Student: The target is an acetyltransferase from Enterococcus.

Target sequence: MEIKFLQKDQPNWLTYADQIASVDWKAAAFVANKMRQRSYNDWEGVFVAVAHNQLAGFCTIVKEDIVPLQVAPFIATVYVAPSYRGNHLGQQLVSAAERRLHQIGFDTYYIVTQLTGLYEKLGYQQIETATDRFGRRMRILEKNEEFC

Starting binder sequence: SLKKELNDLKKELIKKLKAVGDSYYADYAKKNLKADEMSEEELKIAIEFVKSILAMFDDPNPGALQ

The two are predicted to dock like this:
Amino acid sequence: MEIKFLQKDQPNWLTYADQIASVDWKAAAFVANKMRQRSYNDWEGVFVAVAHNQLAGFCTIVKEDIVPLQVAPFIATVYVAPSYRGNHLGQQLVSAAERRLHQIGFDTYYIVTQLTGLYEKLGYQQIETATDRFGRRMRILEKNEEFC
Amino acid sequence: SLKKELNDLKKELIKKLKAVGDSYYADYAKKNLKADEMSEEELKIAIEFVKSILAMFDDPNPGALQ
């Protein structure tokens, strides 16, 4: 299992966009089409997990997610393929994203989700609920890395 | 035409976003997806991007695939 960080000017960017578009999740299609639009900024990007030359999962690091909140950054669109679920791959993807965001200079990370229990195990706490840009009720989670 | 298709999709998106009080994707489309300034390939990509935003309104599993 290898986790790689991708940015918009890399030669394999569009190949991974096609793989992301192939999963059965509308949020994944949204990510793939945003990749094709090349609308991610210079620090934003996509983490992919690859096993046996196949996409096992992905997530993104972004300035803005699907909620109209004045916070940043987000770890967004966390996906794990069905055959890889239950093996901590989602945790590995989020941890890789947190390390990259910390390296960039962020000490606080946000996740928008309807899931309960999962991200709390990673040190996230719900700070509010919000209506997203599509009218759906979402939980807003925050993690602070104030201390080493 | 591809230009008409994009402009019709943008109108639909703006209408749906107004109904939920969001301006972010409407402003993005106005600024960055100007049909008269796009090549055929750019139009195809923009059409699929707007369709993917519209599909989010009907997503049965928002943020839940892990």

Tutor: All the structures and binding outcomes here are computed estimates, and none has been measured.

Student: Is A46->R, in the binder's third helix, a gain-of-affinity substitution?

Tutor: No, it reduces predicted affinity. Alanine only grazes target Q37, and arginine packs against it, but binder D22 and Y24 lose their packing on target R133, and binder Y25 loses target F30. The added contact may not repay those losses, so the starting design stays.

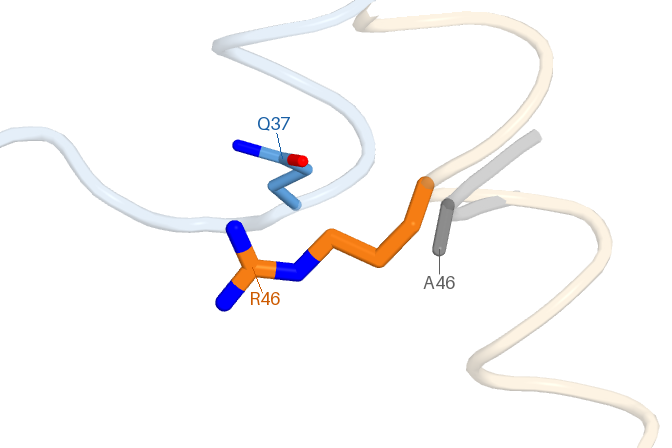
A46->R beside target Q37, with the old side chain gray, the new one orange and the target blue. The close-ups each come from a single predicted structure, whose polar contacts are dashed; a bond that most other predictions lack is treated as absent in the text.

Student: Would L65->N, in the binder's tail, make a stronger or a weaker candidate?

Tutor: Stronger, the prediction suggests. Leucine packs on target Y79, whereas asparagine packs on target W25 and keeps the main-chain hydrogen bond to target V80. A small polar side chain may suit this loop better. This mutant becomes the best design so far.

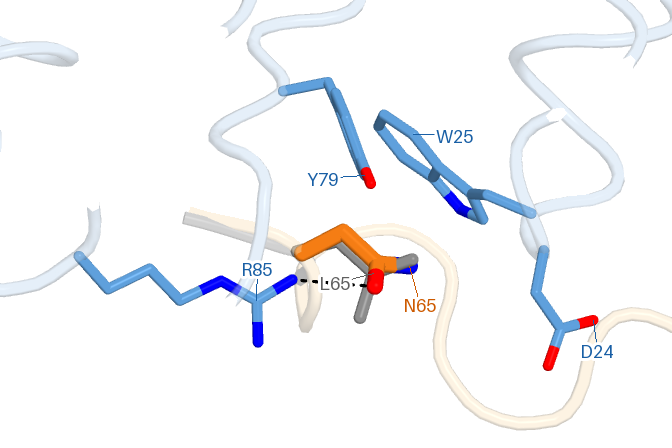
L65->N with target D24, W25, Y79 and R85.

Student: Is the F49->Y mutant, changed in the third helix, going to bind worse?

Tutor: No, it is predicted to bind better, and we keep it. Both rings lie against target F30, N33, K34 and Q37. A hydroxyl may suit those mostly polar surroundings, though no new contact accounts for the gain.

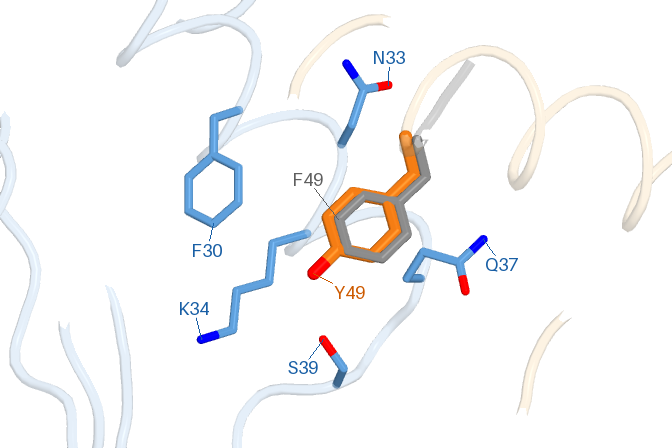
F49->Y with target F30, N33, K34, Q37 and S39.

Student: Does Y25->E, in the binder's second helix, enhance binding?

Tutor: No, it sharply reduces predicted binding. Tyrosine packs on target F30, R133 and F134. Glutamate forms a salt bridge with R133 but gives up that packing, and a charge pair seems a poor substitute for a ring among aromatic neighbours. Y25 stays.

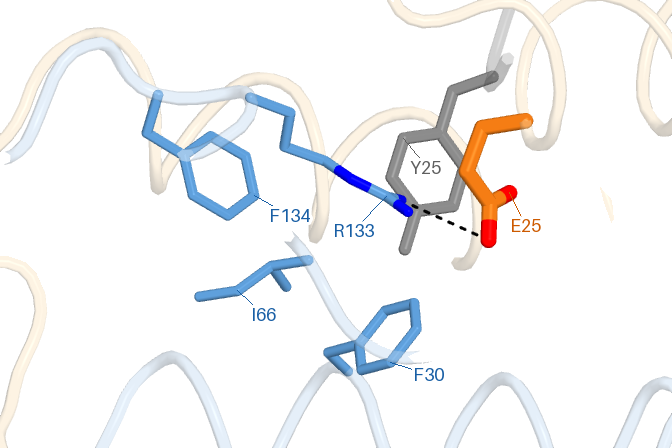
Y25->E with target F30, I66, R133 and F134.

Student: Does pairing Y49->F with D59->G, just past the third helix, give a gain of affinity?

Tutor: No, predicted affinity falls a long way, and neither is kept. Phenylalanine has the same neighbours as tyrosine, while glycine all but loses aspartate's contact with target K26. Undoing the earlier gain at 49 probably contributes, and glycine may loosen the tail, but this mutant cannot apportion the loss.

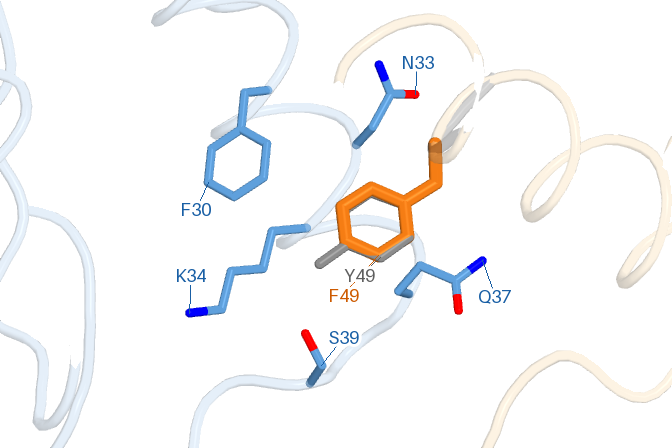
Y49->F with target F30, N33, K34, Q37 and S39.

Student: Would P62->T, in the tail, be a stronger or a weaker candidate?

Tutor: Much weaker, by the prediction. Proline packs on target Q114, R136 and M138, with a backbone hydrogen bond to target W25. Threonine only skims this site. Proline's rigid ring probably both fills the space and holds the tail in shape, so it stays.

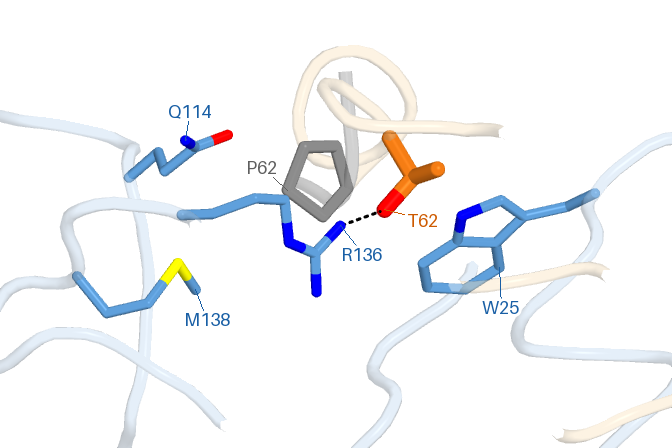
P62->T with target W25, Q114, R136 and M138.

Student: Is D58->A, at the end of the third helix, going to make binding worse?

Tutor: Yes, the mutant is expected to bind worse. Either residue makes only glancing contact with target K26, so direct contacts explain little. Aspartate may help by attracting that lysine from a distance, and we retain it.

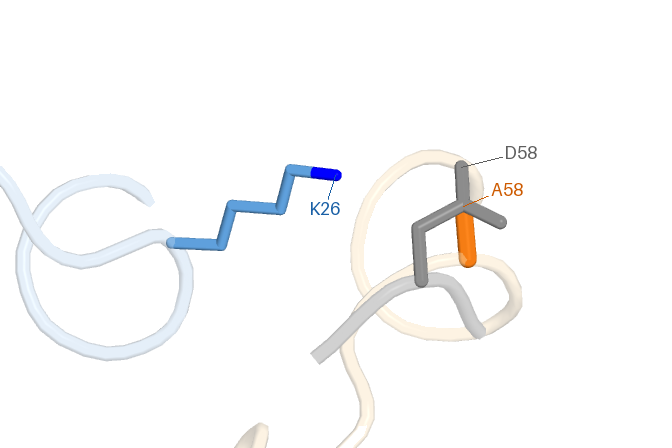
D58->A with target K26.

Student: Does the neighbouring substitution F57->H enhance binding?

Tutor: No, predicted binding is greatly reduced. Phenylalanine packs against target F134, and with histidine the binder has no reliably modelled placement. I infer that a smaller, more polar ring suits this hydrophobic patch poorly. F57 stays.

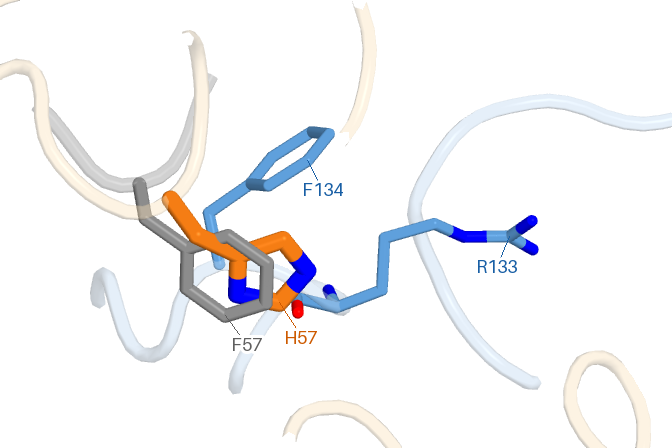
F57->H with target R133 and F134.

Student: Is Y24->F, in the binder's second helix, a gain-of-affinity substitution?

Tutor: Yes, computed affinity improves. Both rings pack on target E64 and R133, so the contacts do not show why. Perhaps the hydroxyl gives up water without finding a good partner. F24 joins N65 and Y49 in the best design so far.

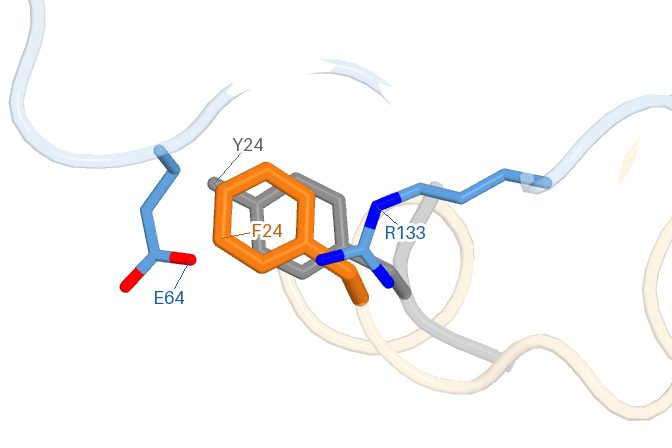
Y24->F with target E64 and R133.

Student: Would the same substitution next door, Y25->F, give a stronger or a weaker candidate?

Tutor: Weaker, according to the prediction, so tyrosine stays. The ring still meets target F30, R133 and F134, which may be why this costs less than glutamate does. The hydroxyl seems to matter too, although it has no evident partner.

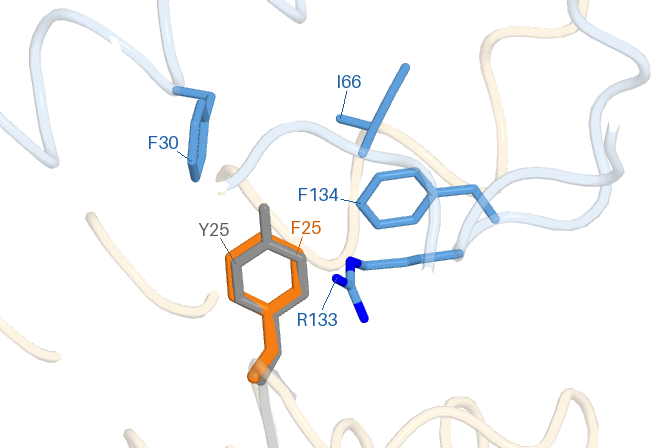
Y25->F with target F30, I66, R133 and F134.

Student: Is the E48->K mutant, changed in the third helix, going to bind worse?

Tutor: Yes, worse in the model, and E48 stays. Both side chains merely brush target N33, while binder Q66, far away, loses its hydrogen bond to target Y119. The charge reversal may be unfavourable because this target helix carries K34 and R36.

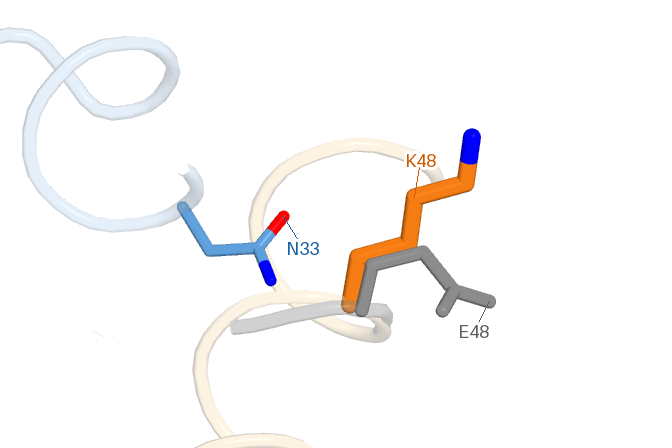
E48->K with target N33.

Student: With the other gains in place, does going back with N65->L enhance binding?

Tutor: No, it greatly reduces predicted binding. In the best design so far, asparagine packs on target W25 and Y79, hydrogen bonds to target R85, and pairs its backbone with target V80. Leucine keeps only the Y79 packing. The amide appears to help fasten the tail, so N65 stays.

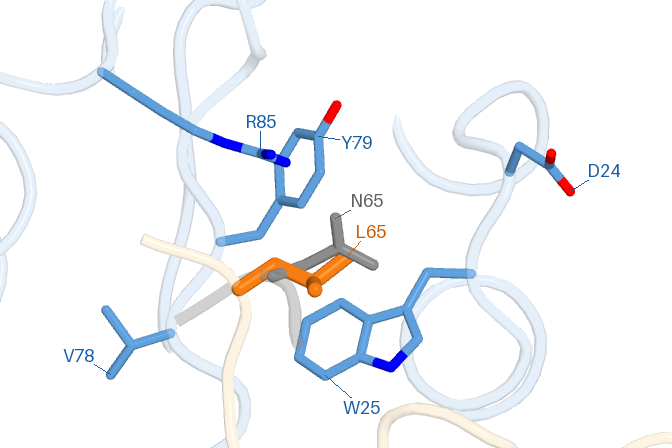
N65->L with target D24, W25, V78, Y79 and R85.

Student: Is S52->W, midway along the third helix, a gain-of-affinity substitution?

Tutor: No, predicted affinity drops steeply. Serine sits against target F30 and N33, and the tryptophan mutant yields no trustworthy bound arrangement. The two helices probably come too close here for such a bulky ring. We keep serine.

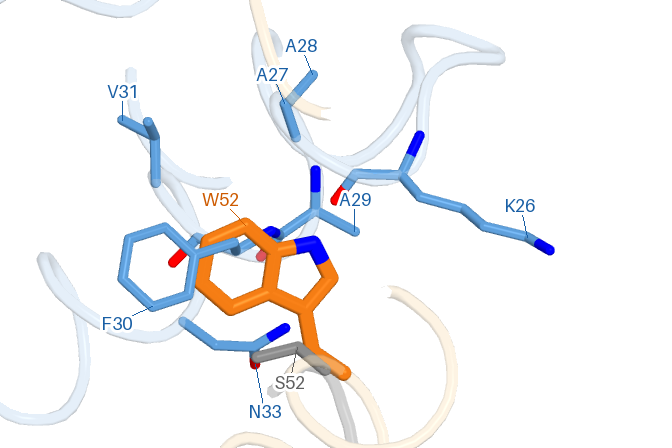
S52->W laid onto the earlier design's pose, with target K26, A27, A28, A29, F30, V31 and N33.

Student: Would D22->T, in the loop between the binder's first two helices, be a stronger or a weaker candidate?

Tutor: Far weaker, the model suggests. Aspartate packs on target R133 and forms a salt bridge with it. Threonine keeps the packing but is uncharged, which points to the salt bridge as the important part. D22 stays.

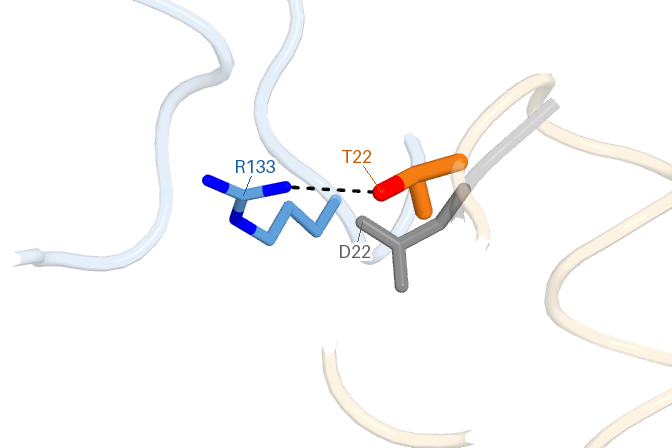
D22->T with target R133.

Student: Is the E48->R mutant going to bind worse?

Tutor: Yes, it is predicted to bind much worse, and is set aside. Glutamate is barely in reach of target N33, and arginine grazes both N33 and target R36. Together with the lysine result, this suggests repulsion from a positive patch, even without close packing.

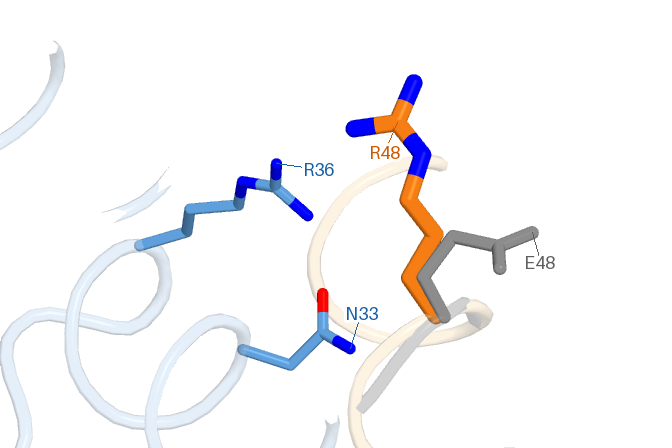
E48->R with target N33 and R36.

Student: Does L17->Q, in the binder's first helix, enhance binding?

Tutor: Yes, it enhances predicted binding. Leucine hardly reaches target R133, whereas glutamine hydrogen bonds to its backbone, something a hydrocarbon side chain cannot do. Binder V20 also gains packing on target F134, while binder I53 loses it. The new bond is a likely source of the gain, and Q17 is carried forward.

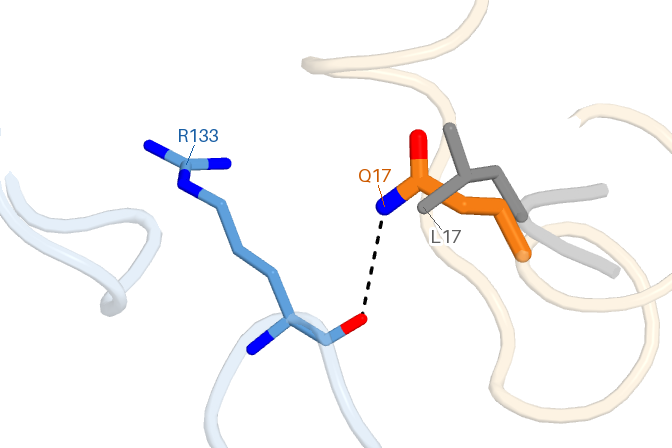
L17->Q with target R133.

Student: Is Q66->W, at the tip of the tail, a gain-of-affinity substitution?

Tutor: No, predicted affinity is about unchanged. Glutamine packs on target V78 and L115 and hydrogen bonds to Y119 and the V78 backbone. Tryptophan keeps the Y119 bond and spreads over target V78, G90, Q91, L118, Y119 and L122. However, the V78 bond goes, as does the one between binder N65 and target R85. Gains and losses may cancel, and Q66 stays.

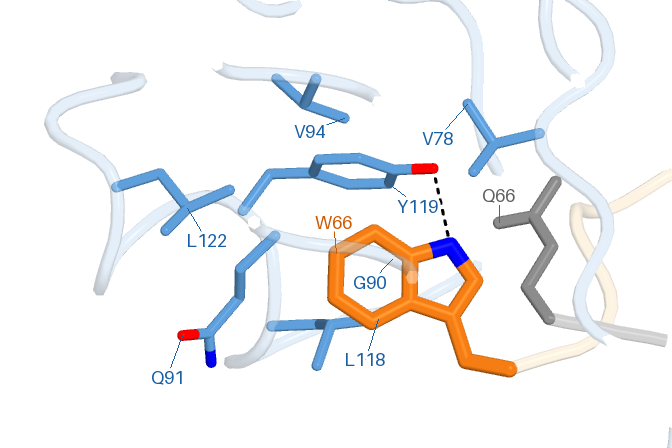
Q66->W with target V78, G90, Q91, V94, L118, Y119 and L122.

Student: Would M56->L in the third helix, together with A64->S in the tail, make a stronger or a weaker candidate?

Tutor: Stronger, by the prediction, and both are kept. Leucine packs on target K26, A27, F30 and F134 as methionine does, and a backbone hydrogen bond with target R136 returns. Position 64 shifts from lightly touching target R85 to lightly touching W25, V78, L115 and Y119. Binder S52 and I53 also gain packing, so the helix may sit more snugly, but neither substitution can be credited alone.

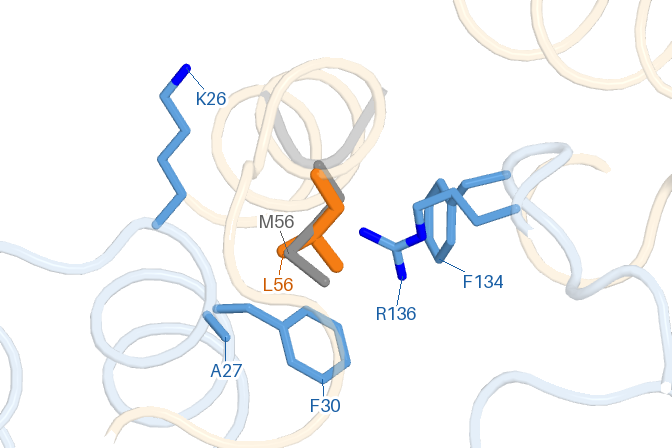
M56->L with target K26, A27, F30, F134 and R136.

Student: Which design comes out best overall?

Tutor: That last mutant, which carries L17->Q, Y24->F, F49->Y, M56->L, A64->S and L65->N. It is predicted to bind far better than the start, with a confidently modelled interface.

Final binder sequence: SLKKELNDLKKELIKKQKAVGDSFYADYAKKNLKADEMSEEELKIAIEYVKSILALFDDPNPGSNQ

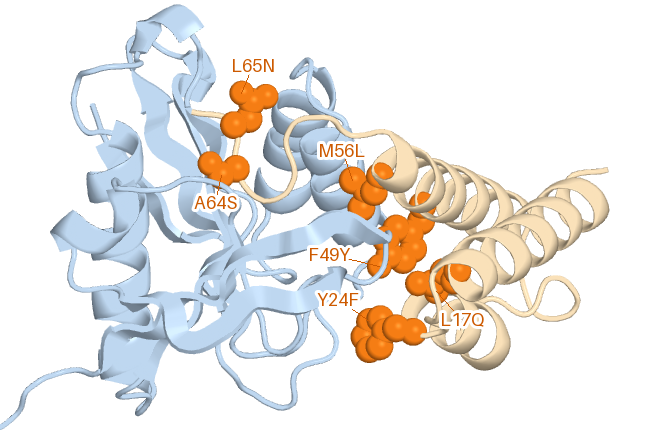
The final complex, with the target pale blue, the binder pale orange and side chains that differ from the start as orange spheres.

Student: What does this target want from a binder?

Tutor: The predictions favor a hydrophobic core against target F30 and F134, supplied by binder Y25, I53, L56 and F57, with Y49 and a small residue at 52 along the target helix. Around target R133, they favor a negative charge at binder 22, a hydrogen-bonding amide at 17 and phenylalanine at 24. Hydroxyls need judging site by site, since tyrosine is preferred at binder 25 and 49.

In the binder's tail, they favor proline at 62 and asparagine at 65, with main-chain hydrogen bonds to the target around V78 and V80. Position 66 accepts glutamine or tryptophan about equally.

They disfavor positive side chains at binder 46 and 48, bulk at 52, and trading the rings at 25 and 57 for glutamate and histidine. They also favor leaving the binder's aspartates at 58, and less certainly 59, in place near target K26.